# EspC minibinder: reshaping a two-helix interface one residue at a time

The target surface here was a long helical groove, mostly greasy but not uniformly so. On one side ran L8, L12, L18, M19, L26, L33 and M40; on the other, A60, A64, L68, V71, A74, L75 and F78. Small alanines alternated with bulky side chains, so room for a binder side chain varied from one turn to the next. Polar and charged residues, among them E29, K36, N67 and S70, broke up the greasy stretches. A binder therefore had to bury nonpolar surface, match the charges and avoid overfilling the tight spots.

The target was excreted virulence factor EspC, a type VII ESX protein from Micromonosporaceae; the sequence used may be only one of its domains. The binder was a 65-residue minibinder of two helices joined by a loop. Every structure and every binding effect described here was computed, and none was measured.

Target sequence: MSEGFETLPASLRDAGGLMGKAAEALEKEWTALDAKVQGMGDIFGDDDVGGLIGMSYQAAHEIAQENLSSVMEALGGFGEGLTDMAQNYEDAESALTETFRKFER

Starting binder sequence: MSSKEELIEILSRISSKISELKEVIEEAFSEYPEDDEELREIYEEIVSKLDSVAPIIPAKILRAE

Predicted starting complex, target first:
């Protein structure tokens, strides 16, 4: 039994899992932001200054949301890539192990 | 807590979560011993888009005060 060490495939899978958790936490907070803003209606008030601030915020929010949505899609791809790489290393290790066993005496 | 303060707090948590996500992604990529060109391109795209989001959010919080 190999104990107390982490293989490269296991490290890659752990990184993928941590990335997924971090992405979910960010998505949760972004969803809370969206719900809070919509629930408040005009949160910047109805005077001239509040109107200008609200317009600036809305423009920045739209840009950030588009970029964040693209990031979430790309994170899915990155996580799948890490898992595939971990599997490739495991497959290569299994092939080498089987070769050595054939010549083991 | 006022509605404005609640919004600022949420935006602050988002900024913190973006920083945390970047750190996890960077660490995961640094453990990658050989480049898969497709994976590298995905990594670069993610970092670029996160960098585009983070500065906009904090600046708008500061200006809203």

In the starting model, binder helix 1 ran beside target residues from M19 to M40, with I10, I14, I18 and I25 among its nonpolar contacts. Helix 2 lay along A60 to F78, using I42, I46, L50 and V53. Each step below made one change to the parent, meaning the best design so far.

## 1. E6L

E6 sat near the start of binder helix 1, where it lay against target K36 and formed a salt bridge with it. The change replaced this acid with a nonpolar leucine.

Predicted affinity stayed about level, and the parent was kept. L6 lost the salt bridge and rested on target M40 instead, while binder S3 moved its contact from M40 to I43. One reading is that a nonpolar contact roughly made up for the lost charge pair.

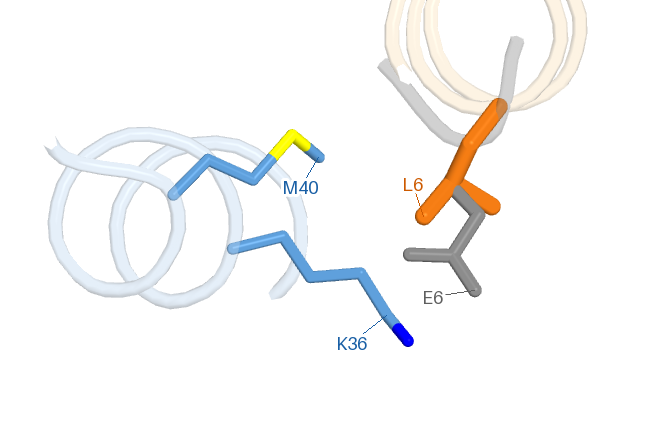
Close-up of E6L, with the old side chain in gray, the new one in orange and target residues K36 and M40 in blue. Here and below, any dashes link polar atoms that lie close in one sampled model; the text goes by what most predictions agree on, which may be fewer bonds.

## 2. V53I

V53, on binder helix 2, touched target A64 and N67. Isoleucine kept the branched, nonpolar character and added one carbon.

The variant was superior by the score and became the new parent. I53 kept both old contacts and also reached target W30 and L68. The larger side chain probably buried more nonpolar surface.

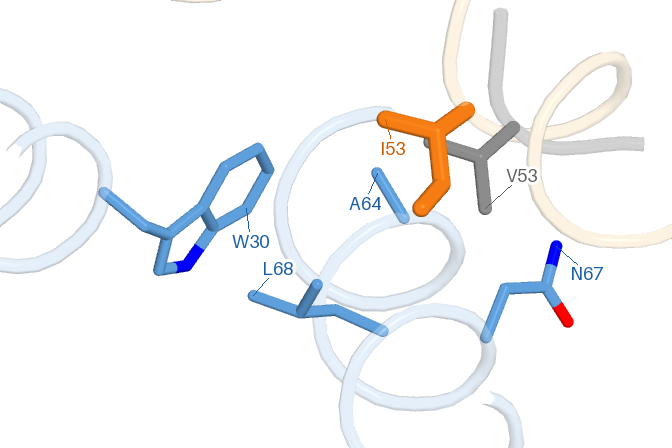
Close-up of V53I beside target residues W30, A64, N67 and L68.

## 3. A28H

A28 lay toward the end of binder helix 1, in loose contact with target A15, M19, F78 and L82. The change put a larger, more polar histidine there.

Predicted affinity decreased sharply, so the parent stayed in place. The model no longer placed the complex reliably, which means no new contacts can be read from it. Histidine's bulk and polarity may both have been unwelcome among these mostly nonpolar neighbors.

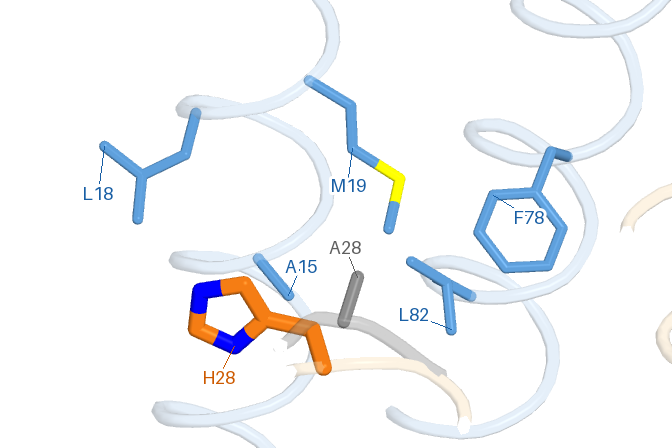
Close-up of A28H with target residues A15, L18, M19, F78 and L82.

## 4. R63L

R63, near the end of binder helix 2, had no lasting contact with the target in the parent. Leucine removed its positive charge and made it nonpolar.

The two designs were about equal by the score, and the parent was retained. L63 found no lasting partner either. Elsewhere, binder I42 gained contacts with target A74 and F78, while I56 lost A60. With nothing touching the target at position 63 before or after, a level result is unsurprising.

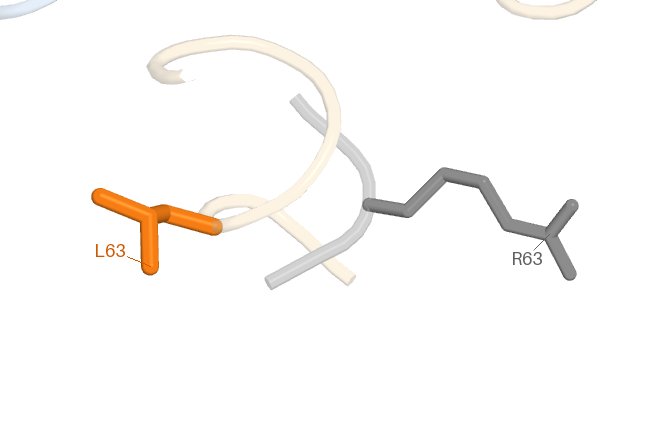
Close-up of R63L, with the old binder laid onto the new pose and no target residue near enough to be drawn.

## 5. F29Y

F29 sat close to the end of binder helix 1 and made only light contact with target F78. Tyrosine kept the aromatic ring and added a hydroxyl group.

Predicted affinity increased, and Y29 was carried into the new parent. Y29 now lay firmly against F78. Other contacts shifted too: binder E31 gained a hydrogen bond to target S11, P33 reached M85 and I42 reached A74, while L21 lost A23 and I56 lost A60. Keeping an aromatic ring beside F78 while adding a polar group may have suited this spot, though the wider shifts could also have contributed.

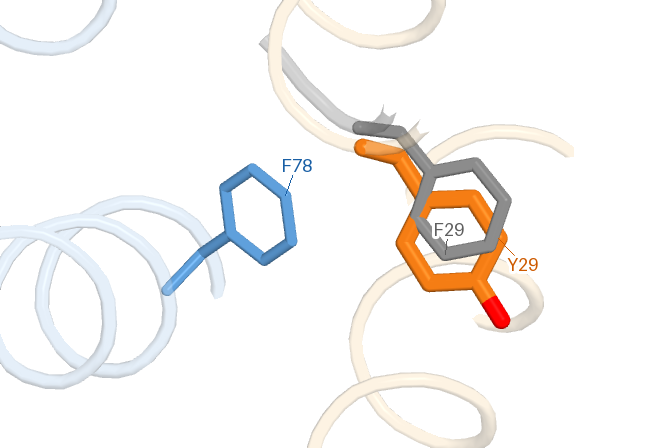
Close-up of F29Y facing target residue F78.

## 6. L21F

L21, midway along binder helix 1, touched target A22 and L75. Phenylalanine offered a larger, aromatic side chain in the same place.

This variant was inferior by the score, and the parent was unchanged. F21 actually touched more of the target, adding A23 and V71 to the original pair. Meanwhile binder I25 lost its contact with L75, and E45 lost a hydrogen bond to S70. The bulkier ring may have gained its own contacts at its neighbors' expense.

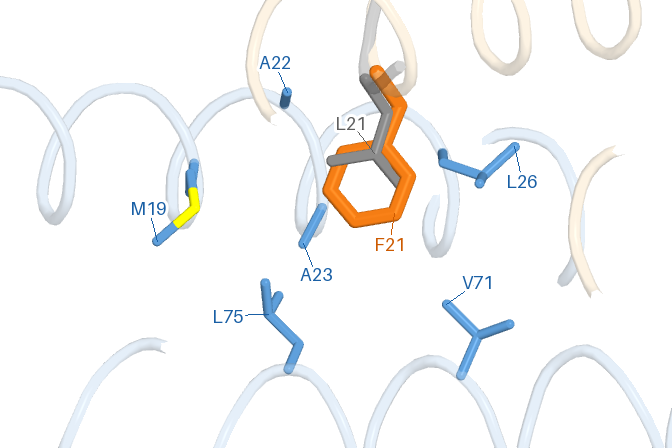
Close-up of L21F among target residues M19, A22, A23, L26, V71 and L75.

## 7. P33W

P33 lay in the loop between the binder's helices, against target L8, M85 and Y89. Tryptophan replaced this compact, rigid residue with a much larger aromatic one.

Predicted affinity fell by a large margin, and P33 was kept. W33 turned to a different set of target residues, F78, G81, L82 and M85, giving up L8 and Y89. Binder A28 and Y29 both lost F78, and K4 lost I43, although S3 and L7 gained M40 and L21 gained A23. The large ring probably displaced neighbors that had been using F78.

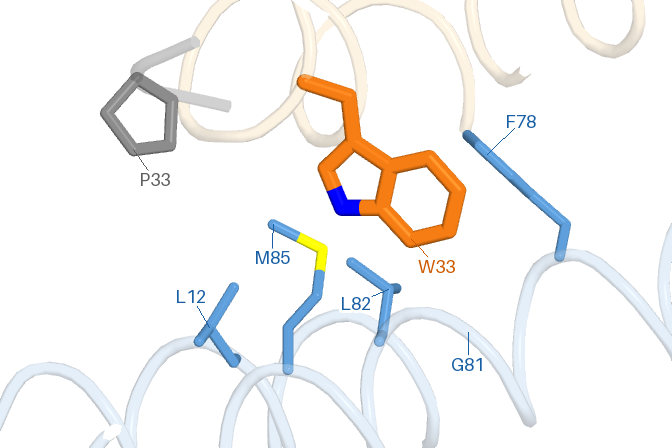
Close-up of P33W, with the old binder laid onto the new pose, near target residues L12, F78, G81, L82 and M85.

## 8. E34Y

E34, the next loop residue, rested against target M85. Tyrosine exchanged its negative charge for a bulky aromatic ring.

By the score the result was inferior, and the parent held. Y34 kept only a faint contact with M85, and binder P33 lost M85 as well. E31 lost its hydrogen bond to S11 and A28 lost F78, against gains by L7 at M40, L21 at A23 and I56 at A64. The larger side chain apparently fitted this part of the loop less well than the acid.

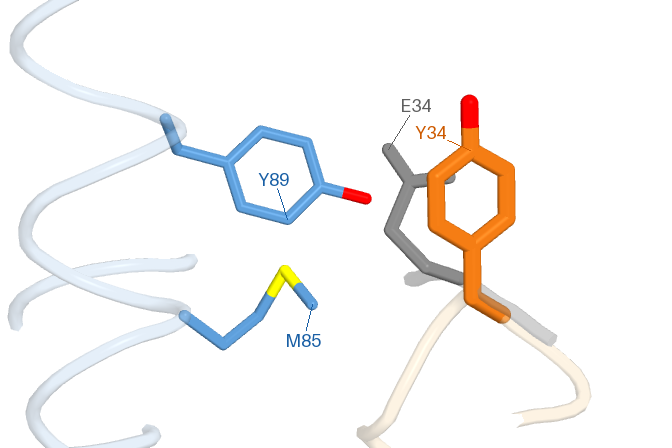
Close-up of E34Y with target residues M85 and Y89.

## 9. A28R

This step returned to A28, which in the current parent touched target M19 and F78. Arginine was long and positively charged where alanine was small and neutral.

Predicted affinity decreased severely, leaving the parent as it was. R28 touched A15 but neither M19 nor F78. Binder P33 also lost M85 and K4 lost I43, while S3 gained M40 and I56 gained A60. As with histidine at this position, a large polar side chain seemed a poor match for mostly nonpolar surroundings.

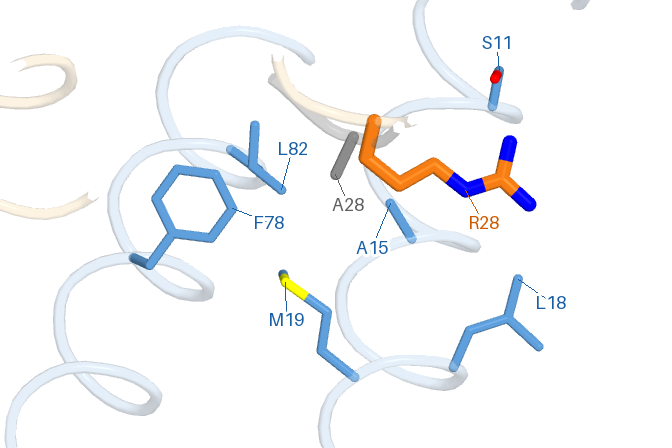
Close-up of A28R among target residues S11, A15, L18, M19, F78 and L82.

## 10. E34K

Position 34 was changed again, this time from the acid that touched target M85 to lysine. The swap reversed the charge without introducing a ring.

The lysine variant was inferior by the score, so E34 remained. K34 had no lasting contact with the target, and binder P33 again lost M85. A28 lost F78 and K4 lost I43, while Y32 gained L12 and L82 and I56 gained A64. Both replacements at this position removed the negative charge and weakened the contact with M85, but the contacts cannot say which loss mattered more.

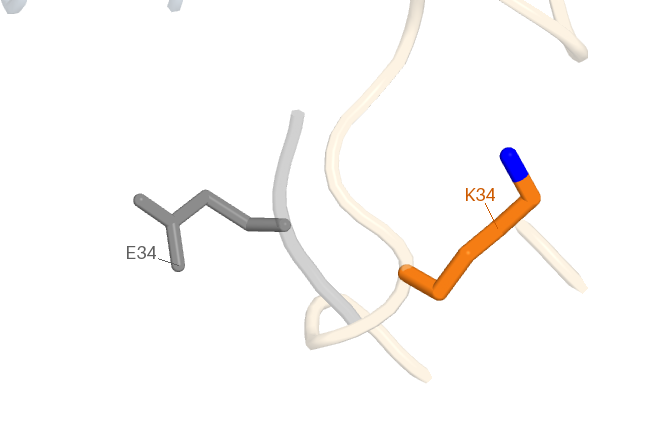
Close-up of E34K, with the old binder laid onto the new pose and no target residue near enough to be drawn.

## 11. R13A

R13, on binder helix 1, lay against target E29 and formed a salt bridge with it. Alanine cut the side chain back to a single carbon and removed the charge.

Predicted affinity decreased, and the parent kept its arginine. A13 still touched E29, but the salt bridge was gone. Binder K17 picked up a contact with E29 and S3 one with M40, while K4, A28 and P33 lost I43, F78 and M85 respectively. Loss of the opposite-charge pairing is the likeliest reason for the decline.

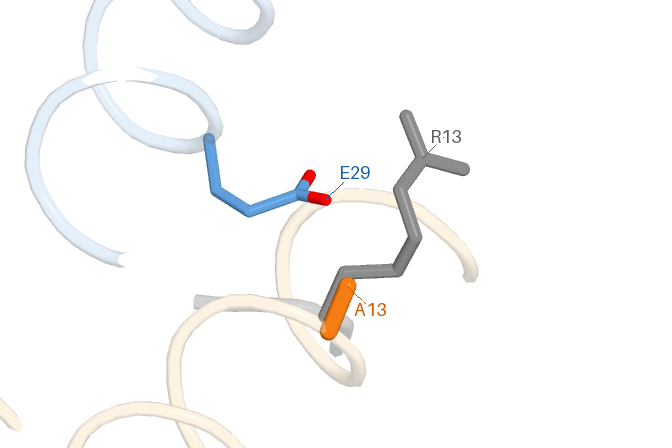
Close-up of R13A facing target residue E29.

## 12. K60M

K60, near the end of binder helix 2, had no lasting contact with the target. Methionine is also long and flexible, but it carries no charge.

The variant was far superior by the score, and M60 entered the new parent. The side chain now lay against target Y57, A60 and H61. Binder S3 also gained M40, L7 gained L33 and L21 gained A23. An uncharged, flexible side chain was probably easier to bury against this surface than lysine.

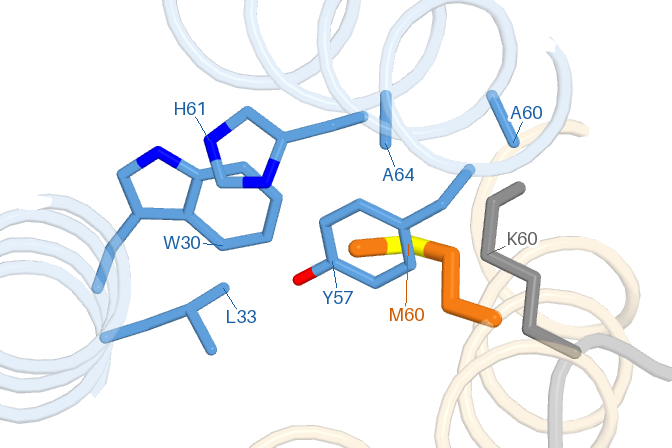
Close-up of K60M with target residues W30, L33, Y57, A60, H61 and A64.

## 13. I42L

I42, in the first half of binder helix 2, touched target A74 and F78. Leucine has the same number of carbons, branched at a different point.

Predicted affinity was essentially unchanged, so the parent stood. L42 kept both contacts and added G77, while binder A28 lost F78. The two side chains are so alike in size and polarity that a near tie makes sense.

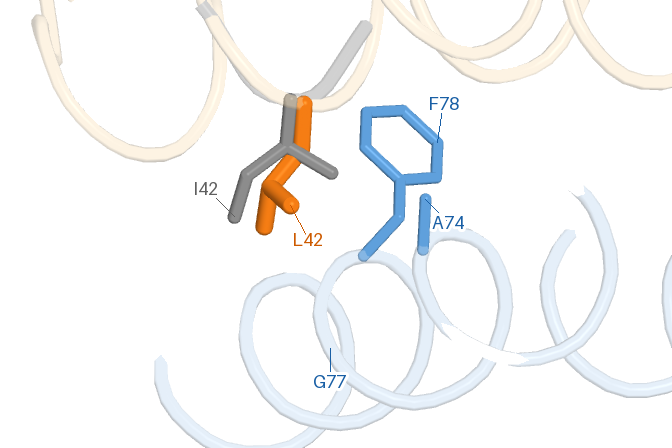
Close-up of I42L beside target residues A74, G77 and F78.

## 14. K49Q

K49, further along binder helix 2, lay against target N67 and V71. Glutamine gave up the positive charge but stayed polar.

Neither design was clearly superior by the score, and K49 was kept. Q49 held both contacts and added a hydrogen bond to N67, while binder A28 lost F78. Lysine's charge had no acidic partner among its contacts here, which may be why losing it cost little.

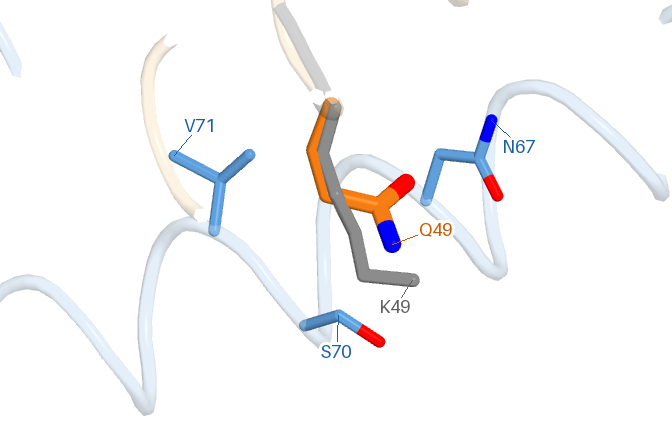
Close-up of K49Q with target residues N67, S70 and V71.

## 15. V24A

V24, on binder helix 1, touched target L18 and M19. The change to alanine trimmed a nonpolar side chain.

Again predicted affinity held about steady, and the parent was not replaced. A24 still touched M19 but no longer L18, and binder A28 gained A15. The missing bulk evidently mattered little in the prediction, perhaps because the smaller residue was still nonpolar.

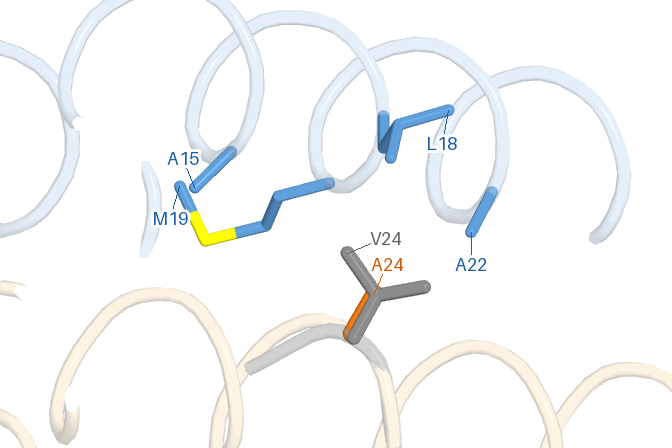
Close-up of V24A among target residues A15, L18, M19 and A22.

## 16. K4D

K4, at the start of binder helix 1, sat in light contact with target M40 and I43. Aspartate was shorter and reversed the charge.

The aspartate variant proved inferior by the score, and K4 stayed. D4 touched only M40, and lightly. Binder L7 lost L33 and A28 lost F78. The shorter reach may have contributed, but these contacts do not fully explain the drop.

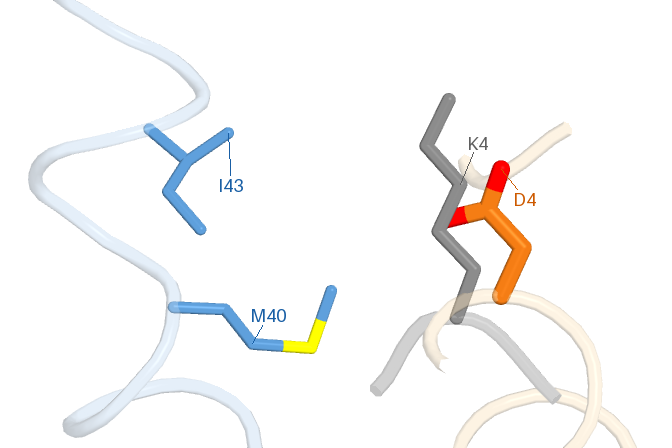
Close-up of K4D with target residues M40 and I43.

## 17. M60H

The last change revisited position 60, where M60 lay against target Y57, A60 and H61. Histidine put a more polar ring in place of the flexible nonpolar chain.

Predicted affinity dropped steeply, and methionine was retained. H60 made no lasting contact with the target. Binder L7 also lost L33, I25 lost M19 and A28 lost F78. Histidine's greater polarity may have made it a weaker match for the surface that methionine had covered.

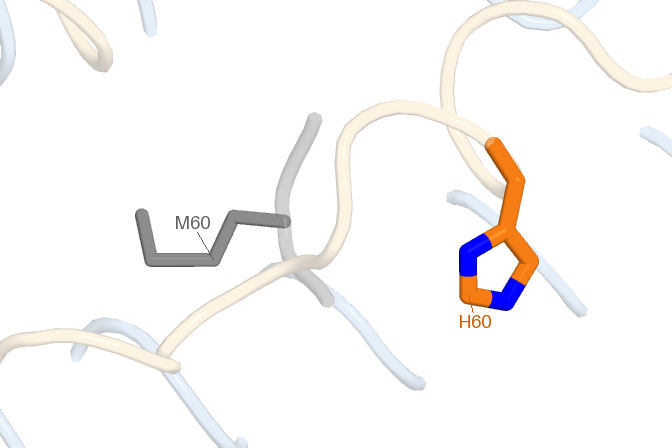
Close-up of M60H, with the old binder laid onto the new pose and no target residue near enough to be drawn.

The overall best design was therefore the parent from step 12, carrying V53I/F29Y/K60M. It was far superior to the starting design by the score, and its interface was modelled with confidence.

Final binder sequence: MSSKEELIEILSRISSKISELKEVIEEAYSEYPEDDEELREIYEEIVSKLDSIAPIIPAMILRAE

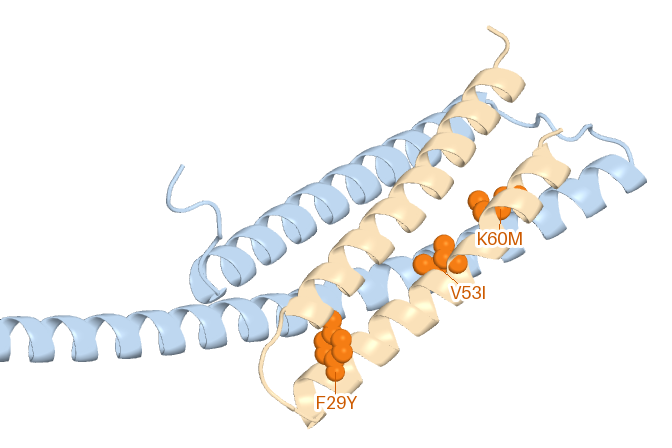
The whole final complex, with the target in pale blue, the binder in pale orange and the side chains of I53, Y29 and M60 as orange spheres.

## What this target wants from a binder

The predictions favor nonpolar side chains along both helices, sized to the space at each position. On helix 2, position 60 favored a flexible nonpolar methionine against target Y57, A60 and H61; lysine and histidine both ranked far lower. Position 53 favored isoleucine over the smaller valine. Position 42 accepted either isoleucine or leucine against A74 and F78.

Bigger was not always better. On helix 1, position 28 should stay small, since histidine and arginine were both strongly disfavored near M19 and F78. Leucine was preferred to phenylalanine at position 21, while position 24 tolerated either valine or alanine. At position 29, tyrosine was favored over phenylalanine beside F78.

Charge deserved case-by-case treatment. Arginine at position 13, paired with target E29, looked worth keeping, yet losing the E6 pairing with K36 cost little when leucine took its place. Lysine was preferred to aspartate at position 4, for reasons that remain unclear. Positions 49 and 63 tolerated loss of their positive charge.

In the loop, the predictions favor proline at 33 and glutamate at 34, near M85 and Y89. Large aromatic residues did poorly at both, as did lysine at 34. Other major contacts, including I10, I14 and I46, were never changed, so their importance is inferred from the model alone.